# Tuning a minibinder against an ArsR-type helix-turn-helix protein

The starting design was an 81-residue helical minibinder, modelled against a bacterial HTH arsR-type domain-containing protein.

Starting design: GKVSRKEIEDFFKERIGPSDDKKLKNLVKHLAKAANRKKMDEAYAEYLVDEIAKAYAPGYSDKDDDKLFKEFKKFVKKVKN

Target: MTRSLQIKAMASEVRLSILRYLAQAKQHFGHQWSADPETFGVCMTLIAEMLEVSQPTASRHLDILRQAGFITVRRHQKWSYCQRNEAGIQDYLAWLQQQLALPGAAAAANAASGRSPGQTAFRA

Modelled complex:
């Protein structure tokens, strides 16, 4: 249920761009003065402008990300502000790694145990 | 034809009062860019007007922001015509 929403949310270059912009919010949205773009969130209208899409289009993308748990949205006065939900993103990535049976975690664990590739590649 | 950053600053000074230009520099830059488009994104421009008003007078958010933005649109039309 929630995992289907998360997969859908990630299946868009536009939504991935939103998440990347929000990861560097101070760099991209430094003209947001009244609320810290990094700690409070970035106004939806600024996100729409950065993406060069209409306000309704940006709102729809952001709602998909919010429903997936990848951003939180808070309203302050008449404006809505979006912030990355790092816990939600990290939880999804951990779940996806398990679903894909990625050997990278095993390789990192092997390196931590002191086993070297040269030892398994057999010298003779 | 185009609205200058100084004209935008003067618009706000006349209506809200003087403020620290450093806080406003980046906001005014973005508002000038928005105002000089063939078609202004009104939600984006309204947000920038609201931010500039708050920077000029931190308590301004208690006022009718719709009036200020309507005045800004009229100002832009006058300058660009």
């Amino acid at each position: 249920m929630t995992r289907s929403l998360q997969i859908k949310a990630m299946a868009s270059e536009v939504r991935l761009s939103i998440l990347r912009y929000l990861a560097q919010a101070k760099q991209h949205f430094g003209h947001q003065w009244s609320a810290d773009p990094e700690t409070f969130g970035v106004c939806m209208t600024l996100i729409a402008e950065m993406l060069e899409v209409s306000q309704p289009t940006a709102s729809r993308h952001l709602d998909i990300l919010r429903q997936a748990g990848f951003i939180t949205v808070r309203r302050h006065q008449k404006w809505s502000y979006c912030q990355r939900n790092e816990a939600g993103i990290q939880d999804y990535l951990a779940w996806l790694q398990q679903q894909l049976a990625l050997p990278g975690a095993a390789a990192a664990a092997n390196a931590a145990s002191g086993r070297s590739p040269g030892q398994t590649a057999f010298r003779a | 034809g185009k609205v200058s950053r100084k004209e935008i600053e003067d618009f706000f000074k006349e209506r809200i009062g003087p403020s620290d230009d450093k806080k406003l520099k980046n906001l005014v830059k973005h508002l000038a860019k928005a105002a000089n488009r063939k078609k202004m994104d009104e939600a984006y421009a309204e947000y920038l007007v609201d931010e500039i008003a708050k920077a000029y007078a931190p308590g301004y958010s208690d006022k009718d922001d719709d009036k200020l933005f309507k005045e800004f649109k009229k100002f832009v039309k006058k300058v660009k015509n």

The binder's third helix supplied most of the interface. Its Tyr44 and Tyr47 lay against target Leu46, its Glu46 and Asp50 faced target Lys78 and Trp79, and its Glu51 hydrogen-bonded to the target loop containing Trp33 and Ser34. Helix 2 leaned on the same loop, while binder Arg37 paired with target Glu49.

All structures and binding changes here were computed by a model, not measured. Each round mutated the best binder so far, called the reference, and was judged against it.

## Round 1: Tyr47Phe

Tyr47Phe was predicted to come out ahead of the starting design. Removing the hydroxyl from this helix 3 residue cost a hydrogen bond to target Gln32, but the ring kept target Cys43, Leu46 and Trp79 and now nestled against Gln32 and Tyr81 too. This largely nonpolar patch seemed to prefer an unadorned ring. The variant became the reference.

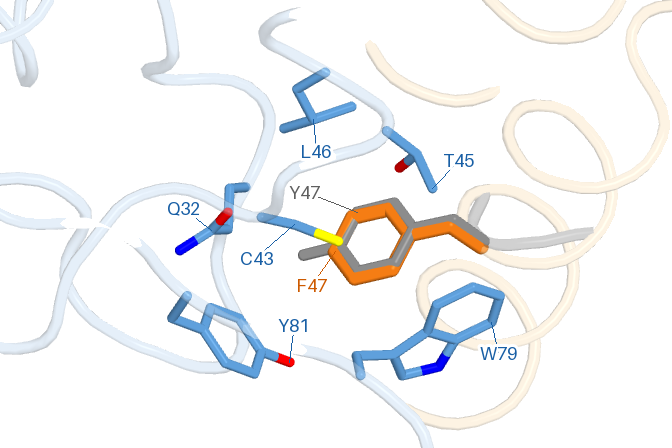
Tyr47Phe, with the old side chain gray, the new one orange, and target residues including Gln32, Leu46, Trp79 and Tyr81 blue. Each close-up shows one of several predicted models, with close polar atoms joined by dashes; the description keeps to bonds found in a majority of the models.

## Round 2: Arg37His and Phe47Tyr

Predicted affinity after Arg37His and Phe47Tyr stood far below that of the reference. Histidine, shorter and mostly uncharged, lost the salt bridge from the binder's loop to target Glu49, while tyrosine gave up packing against target Gln32 and Tyr81. Either loss could have contributed.

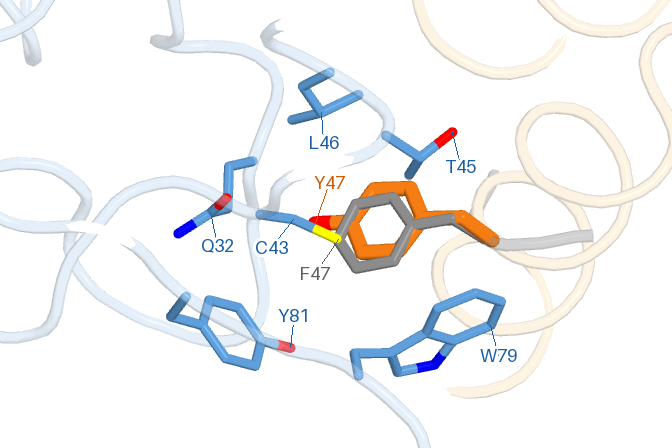
Phe47Tyr among target Gln32, Cys43, Thr45, Leu46, Trp79 and Tyr81.

## Round 3: Tyr44Leu and Glu46Val

For Tyr44Leu with Glu46Val, the predicted outcome was a large loss of affinity. On helix 3, Tyr44 had covered target Thr45, Leu46 and Glu49, and Glu46 had paired with target Lys78. The variant could not be placed reliably, so blaming the missing ring or charge remained an inference.

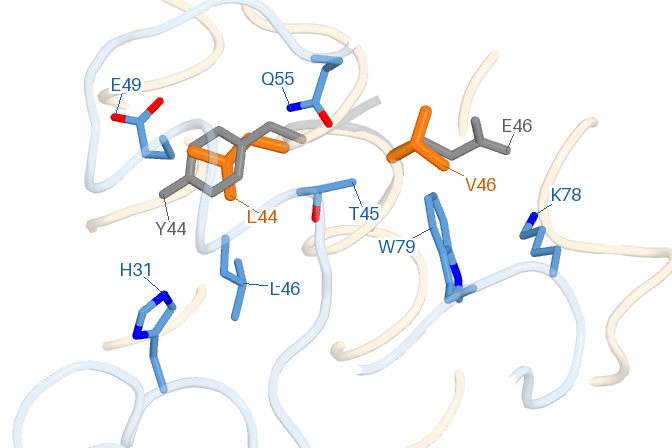
Tyr44Leu and Glu46Val overlaid on the reference pose, near target Leu46, Glu49, Lys78 and Trp79.

## Round 4: Glu46Gln and Phe47Val

Glu46Gln with Phe47Val was expected to fall far behind the reference if tested. Glutamine removed the charge facing target Lys78, and valine was probably too small to span target Leu46 and Trp79 as the ring had. No dependable binding geometry emerged to support either explanation.

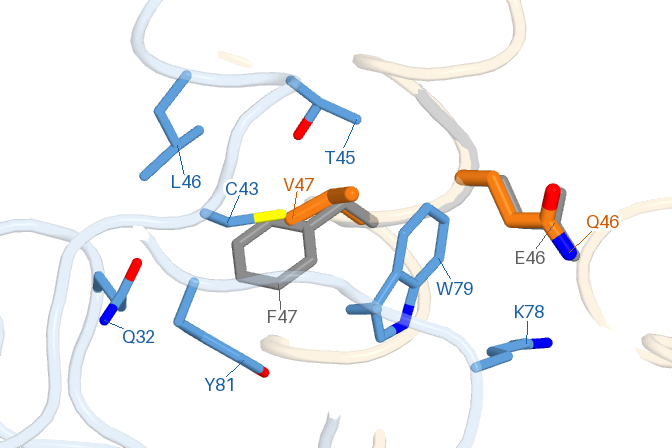
Glu46Gln and Phe47Val overlaid on the reference pose, near target Leu46, Lys78 and Trp79.

## Round 5: Arg15Lys and Lys23Val

With Arg15Lys and Lys23Val, modelled affinity rose above that of the reference. Position 15, on helix 1, made no lasting target contact in either form. Position 23, on helix 2, stayed against target Trp33, where a compact nonpolar side chain may have suited the indole better than lysine did. The two effects were not separated, and both mutations were carried forward.

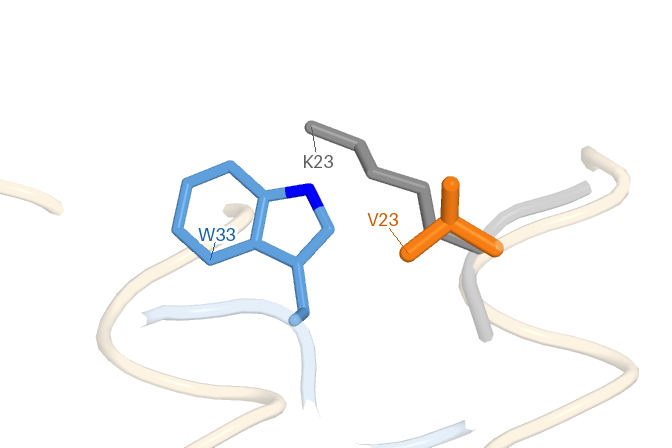
Lys23Val beside target Trp33.

## Round 6: Phe47Tyr

For Phe47Tyr alone, the prediction was a large loss of affinity. The ring picked up target Thr45 but again stopped packing against target Gln32 and Tyr81, and binder Asp41 lost its hydrogen bond to target Gln55. One extra hydroxyl apparently sufficed to disturb the ring's fit.

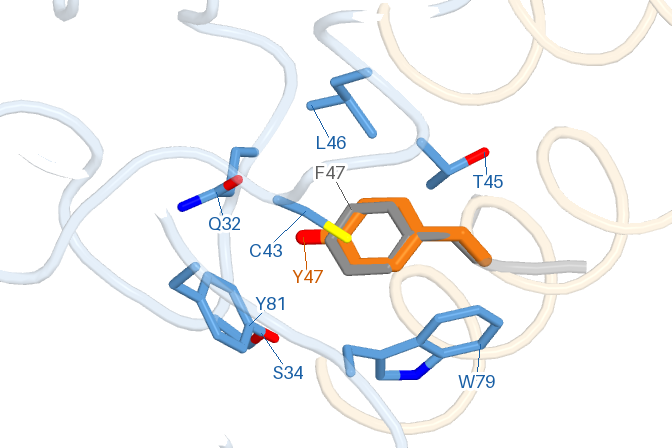
Phe47Tyr with target Gln32, Thr45, Leu46, Trp79 and Tyr81.

## Round 7: Val23Leu and Asp62Glu

Val23Leu with Asp62Glu was predicted to finish behind the reference. Leucine still rested on target Trp33, and Glu62, on helix 4, only grazed target Gln77 and Lys78, much as aspartate had grazed Gln77. Contacts around target Thr45 shifted, but nothing clearly explained the decline.

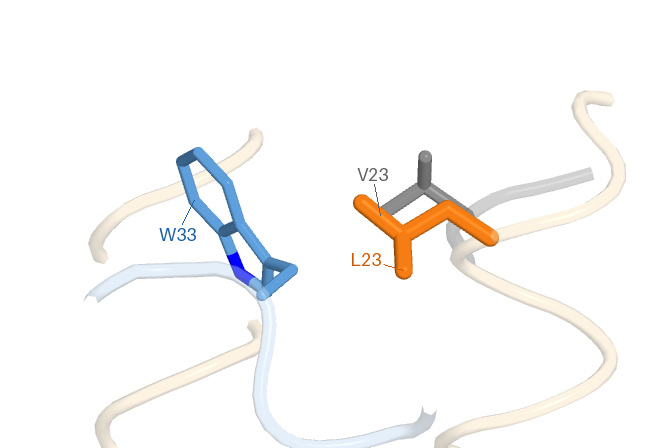
Val23Leu beside target Trp33.

## Round 8: Asp41Ser

Computed affinity after Asp41Ser stood above that of the reference. The aspartate, in the loop before helix 3, had hydrogen-bonded to target Gln55 but also sat near the negative charge of target Glu49. Serine only brushed these residues, and relief from repulsion probably outweighed the lost bond. Target Thr45 also gained a backbone hydrogen bond with binder Tyr44 and packing from binder Phe47. Ser41 was kept.

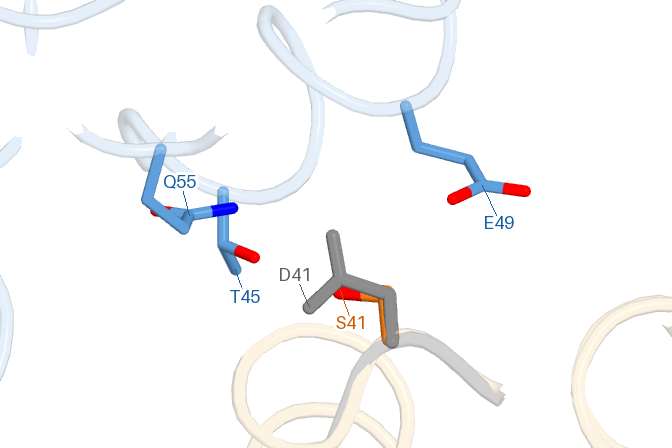
Asp41Ser near target Thr45, Glu49 and Gln55.

## Round 9: Arg37His and Glu51Thr

Arg37His with Glu51Thr gave a large predicted loss of affinity. The salt bridge to target Glu49 disappeared again. On helix 3, threonine touched target Trp33 but replaced none of glutamate's hydrogen bonds to the Trp33 and Ser34 backbone or the Ser34 side chain. Two polar anchors went together, leaving their shares unknown.

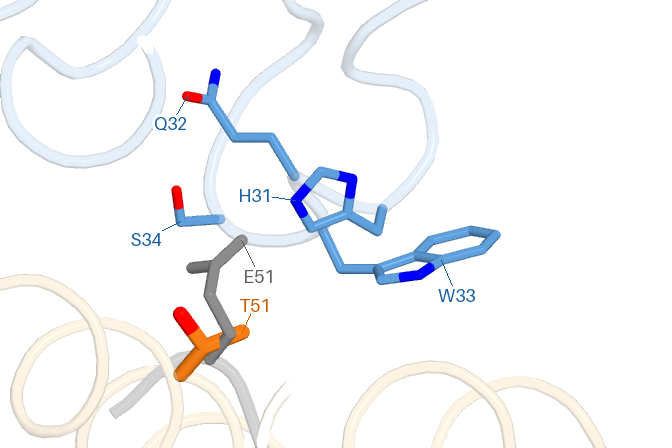
Glu51Thr beside target His31, Gln32, Trp33 and Ser34.

## Round 10: Tyr44Arg and Asp50Val

If tested, Tyr44Arg with Asp50Val was expected to trail far behind the reference. Arginine abandoned tyrosine's contacts with target His31, Thr45 and Leu46, reaching instead for the backbone of target Ala48 and Val53. Valine, on helix 3, lost aspartate's salt bridge to target Lys78 and hydrogen bond to target Trp79. Binder Arg37 also lost its salt bridge, suggesting a wider rearrangement that the new bonds could not repay.

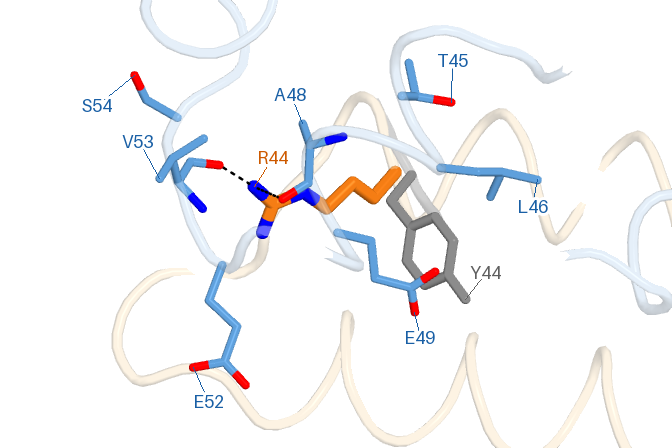
Tyr44Arg near target Thr45, Leu46, Ala48, Glu49 and Val53.

## Round 11: Asp62Glu

Predicted affinity after Asp62Glu stayed about level with that of the reference. The longer side chain just reached target Gln77, where aspartate had made no stable contact, and it was not adopted. This hinted that Val23Leu had caused the decline in round 7, although the reference had since changed.

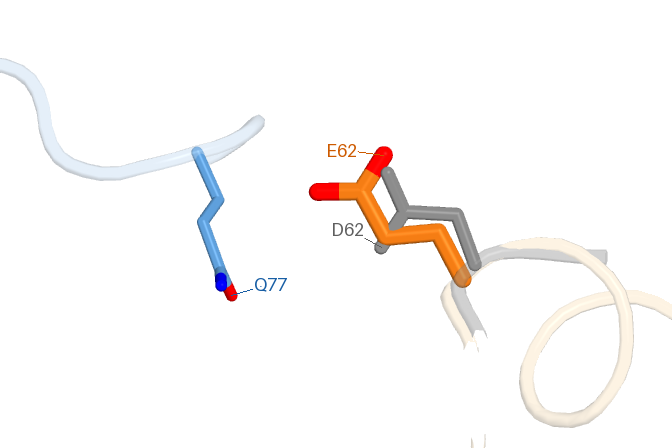
Asp62Glu near target Gln77.

## Round 12: Glu46Asp and Phe47Asp

For Glu46Asp with Phe47Asp, the computed outcome was a steep loss of affinity. The acid facing target Lys78 became shorter, and a charge replaced the ring against target Leu46 and Trp79. Burying a carboxylate there would probably be costly, but the modelled complex was too uncertain to show new contacts.

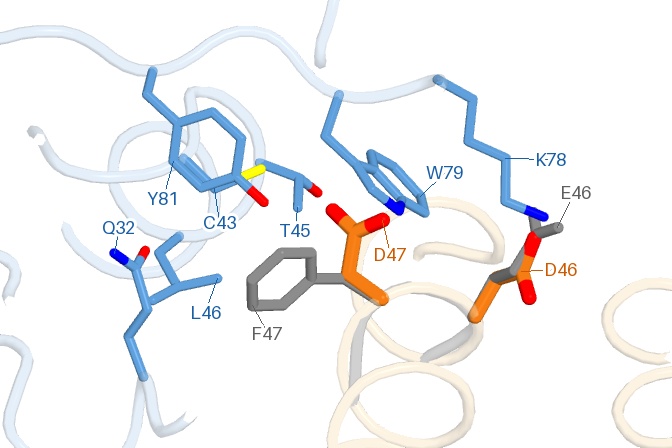
Glu46Asp and Phe47Asp overlaid on the reference pose, near target Leu46, Lys78 and Trp79.

## Round 13: Arg37Lys and Tyr44Leu

Arg37Lys with Tyr44Leu was predicted to come out behind the reference. Lysine kept the positive charge but not the bridge to target Glu49, suggesting that arginine's reach and shape mattered. Leucine held on to target Thr45 and Glu49, but lost tyrosine's hydrogen bond to target His31 and its packing against target Leu46. Either mutation could have been responsible.

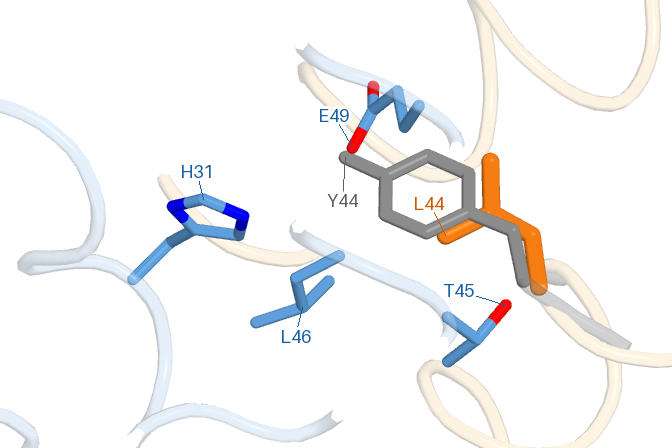
Tyr44Leu among target His31, Thr45, Leu46 and Glu49.

## Round 14: Asp50Ile and Glu51His

After Asp50Ile and Glu51His, modelled affinity lay far below that of the reference. Isoleucine merely skimmed target Lys78 and Trp79, both of which aspartate had bonded to. Histidine rested against target Ser34 and Trp79 without glutamate's hydrogen bonds. Simple contact seemed a poor substitute for matched polar groups.

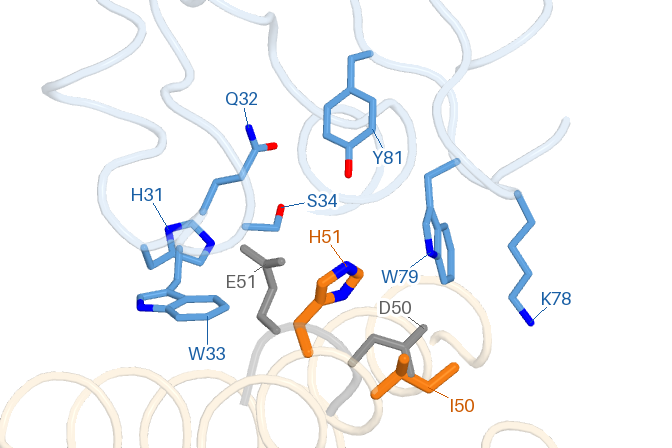
Asp50Ile and Glu51His near target Trp33, Ser34, Lys78 and Trp79.

## Round 15: Glu51Val

For Glu51Val, the predicted result was a large loss of affinity. Valine lay against target Trp33, but its side chain could not hydrogen-bond to that loop. Binder Phe47, Asp50 and Ala55 also lost contacts with target Tyr81, Lys78 and Trp33, respectively. This single mutation suggested that Glu51 helped seat the whole helix.

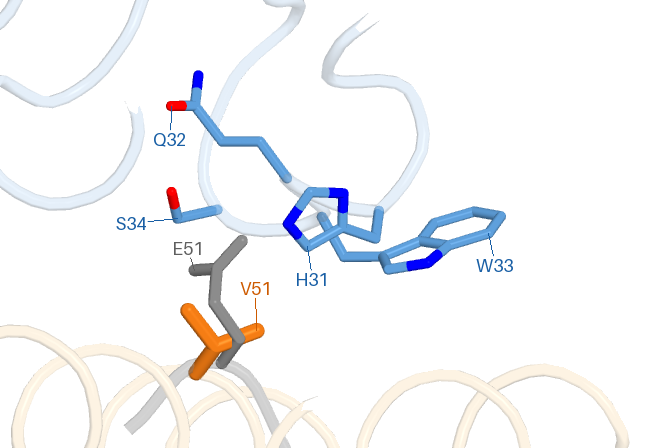
Glu51Val beside target His31, Gln32, Trp33 and Ser34.

## Round 16: His30Tyr and Phe47His

His30Tyr with Phe47His was expected to land behind the reference. On helix 2, tyrosine met target His31 as histidine had. At binder position 47, the smaller, more polar ring retained target Cys43, Leu46 and Trp79 but lost Gln32, Thr45 and Tyr81. That reduced coverage was a plausible cause, though it was not isolated.

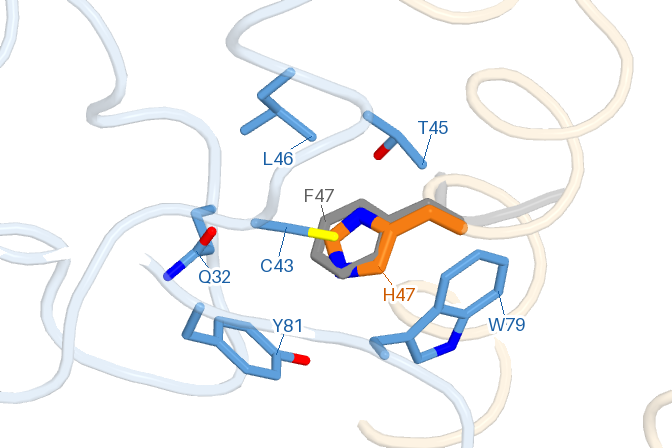
Phe47His among target Gln32, Cys43, Thr45, Leu46, Trp79 and Tyr81.

## Round 17: Glu51His

Computed affinity after Glu51His stood far below that of the reference. Histidine kept a hydrogen bond to target Ser34 but lost those to the loop's backbone, and binder Asp50 parted from target Lys78. The backbone bonds, which a carboxylate is well suited to accept, appeared to be the important ones.

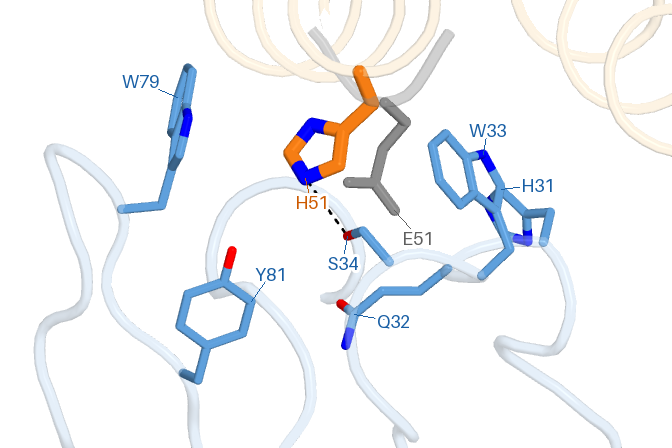
Glu51His near target Trp33, Ser34, Trp79 and Tyr81.

## Round 18: Ser19Lys and Asp62Glu

For Ser19Lys with Asp62Glu, the predicted outcome was a gain of affinity. Position 19, in a binder loop, had no persistent target contact before or after, and Glu62 gained only a glancing one with target Lys78. Since Asp62Glu alone had been neutral, Lys19 or the combination was probably responsible, though the contacts did not show how. Both entered the reference.

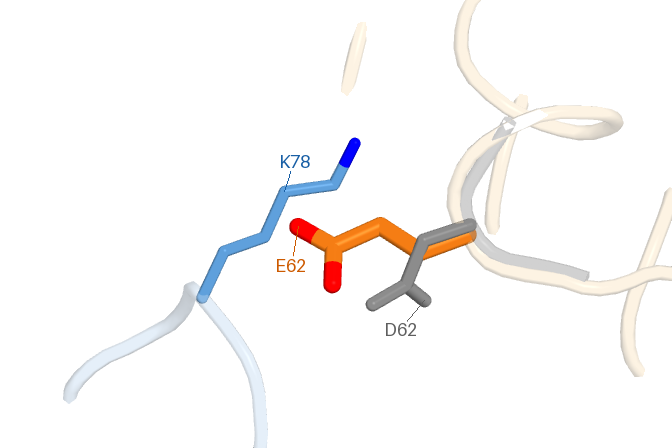
Asp62Glu near target Lys78.

## Round 19: Asp66His

Asp66His was predicted to come out roughly level with the reference. It removed a salt bridge from helix 4 to target Lys78, perhaps cheaply because binder Glu46 and Asp50 already paired with that lysine. The reference kept Asp66.

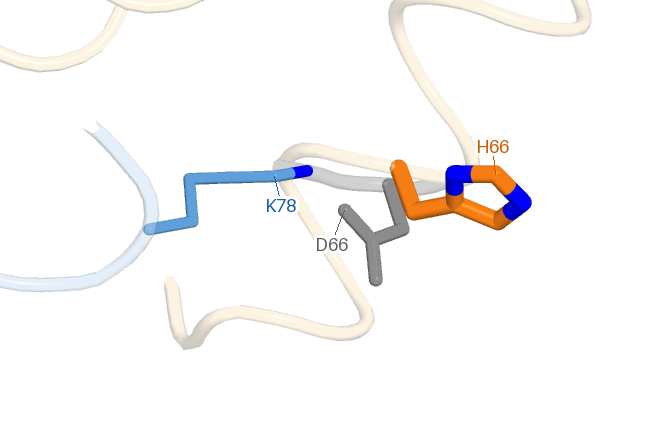
Asp66His near target Lys78.

## The resulting design

The best design came from round 18 and carried Arg15Lys, Ser19Lys, Lys23Val, Asp41Ser, Tyr47Phe and Asp62Glu. It was predicted to bind far better than the start, through a confidently modelled interface.

Final design: GKVSRKEIEDFFKEKIGPKDDKVLKNLVKHLAKAANRKKMSEAYAEFLVDEIAKAYAPGYSEKDDDKLFKEFKKFVKKVKN

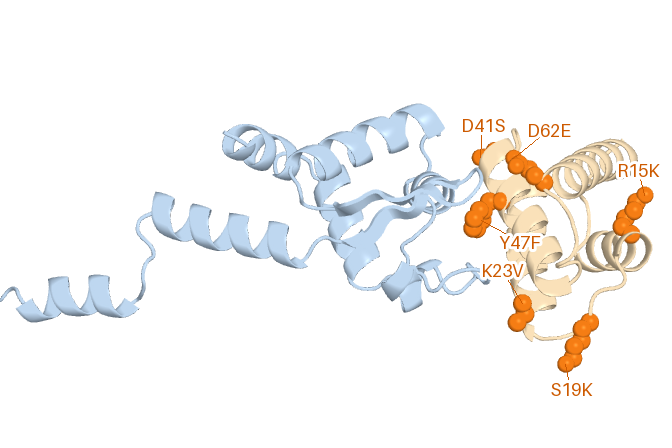
The final complex, with the target pale blue, the binder pale orange and side chains that differ from the start as orange spheres.

## What this target wants from a binder

The predictions favored an interface carried by helix 3. Binder position 47 did best as phenylalanine, a nonpolar ring spanning the patch around target Leu46, Trp79 and Tyr81. Position 51 did best as glutamate, bonded to the backbone of target Trp33 and Ser34. Single mutations supported both preferences: Tyr47, Val51 and His51 each brought large predicted losses.

Paired mutations gave less direct support for keeping binder Tyr44 against target Thr45 and Leu46, Arg37 opposite target Glu49, and Glu46 and Asp50 facing target Lys78 and Trp79. They also leaned toward a compact valine at position 23, beside target Trp33. A small neutral residue suited position 41, while positions 62 and 66 tolerated the single changes tried.

The models argued against placing negative charge near target Glu49, shrinking the central ring or making it polar, and trading the hydrogen bonds to the target's loop backbone for nonpolar contact.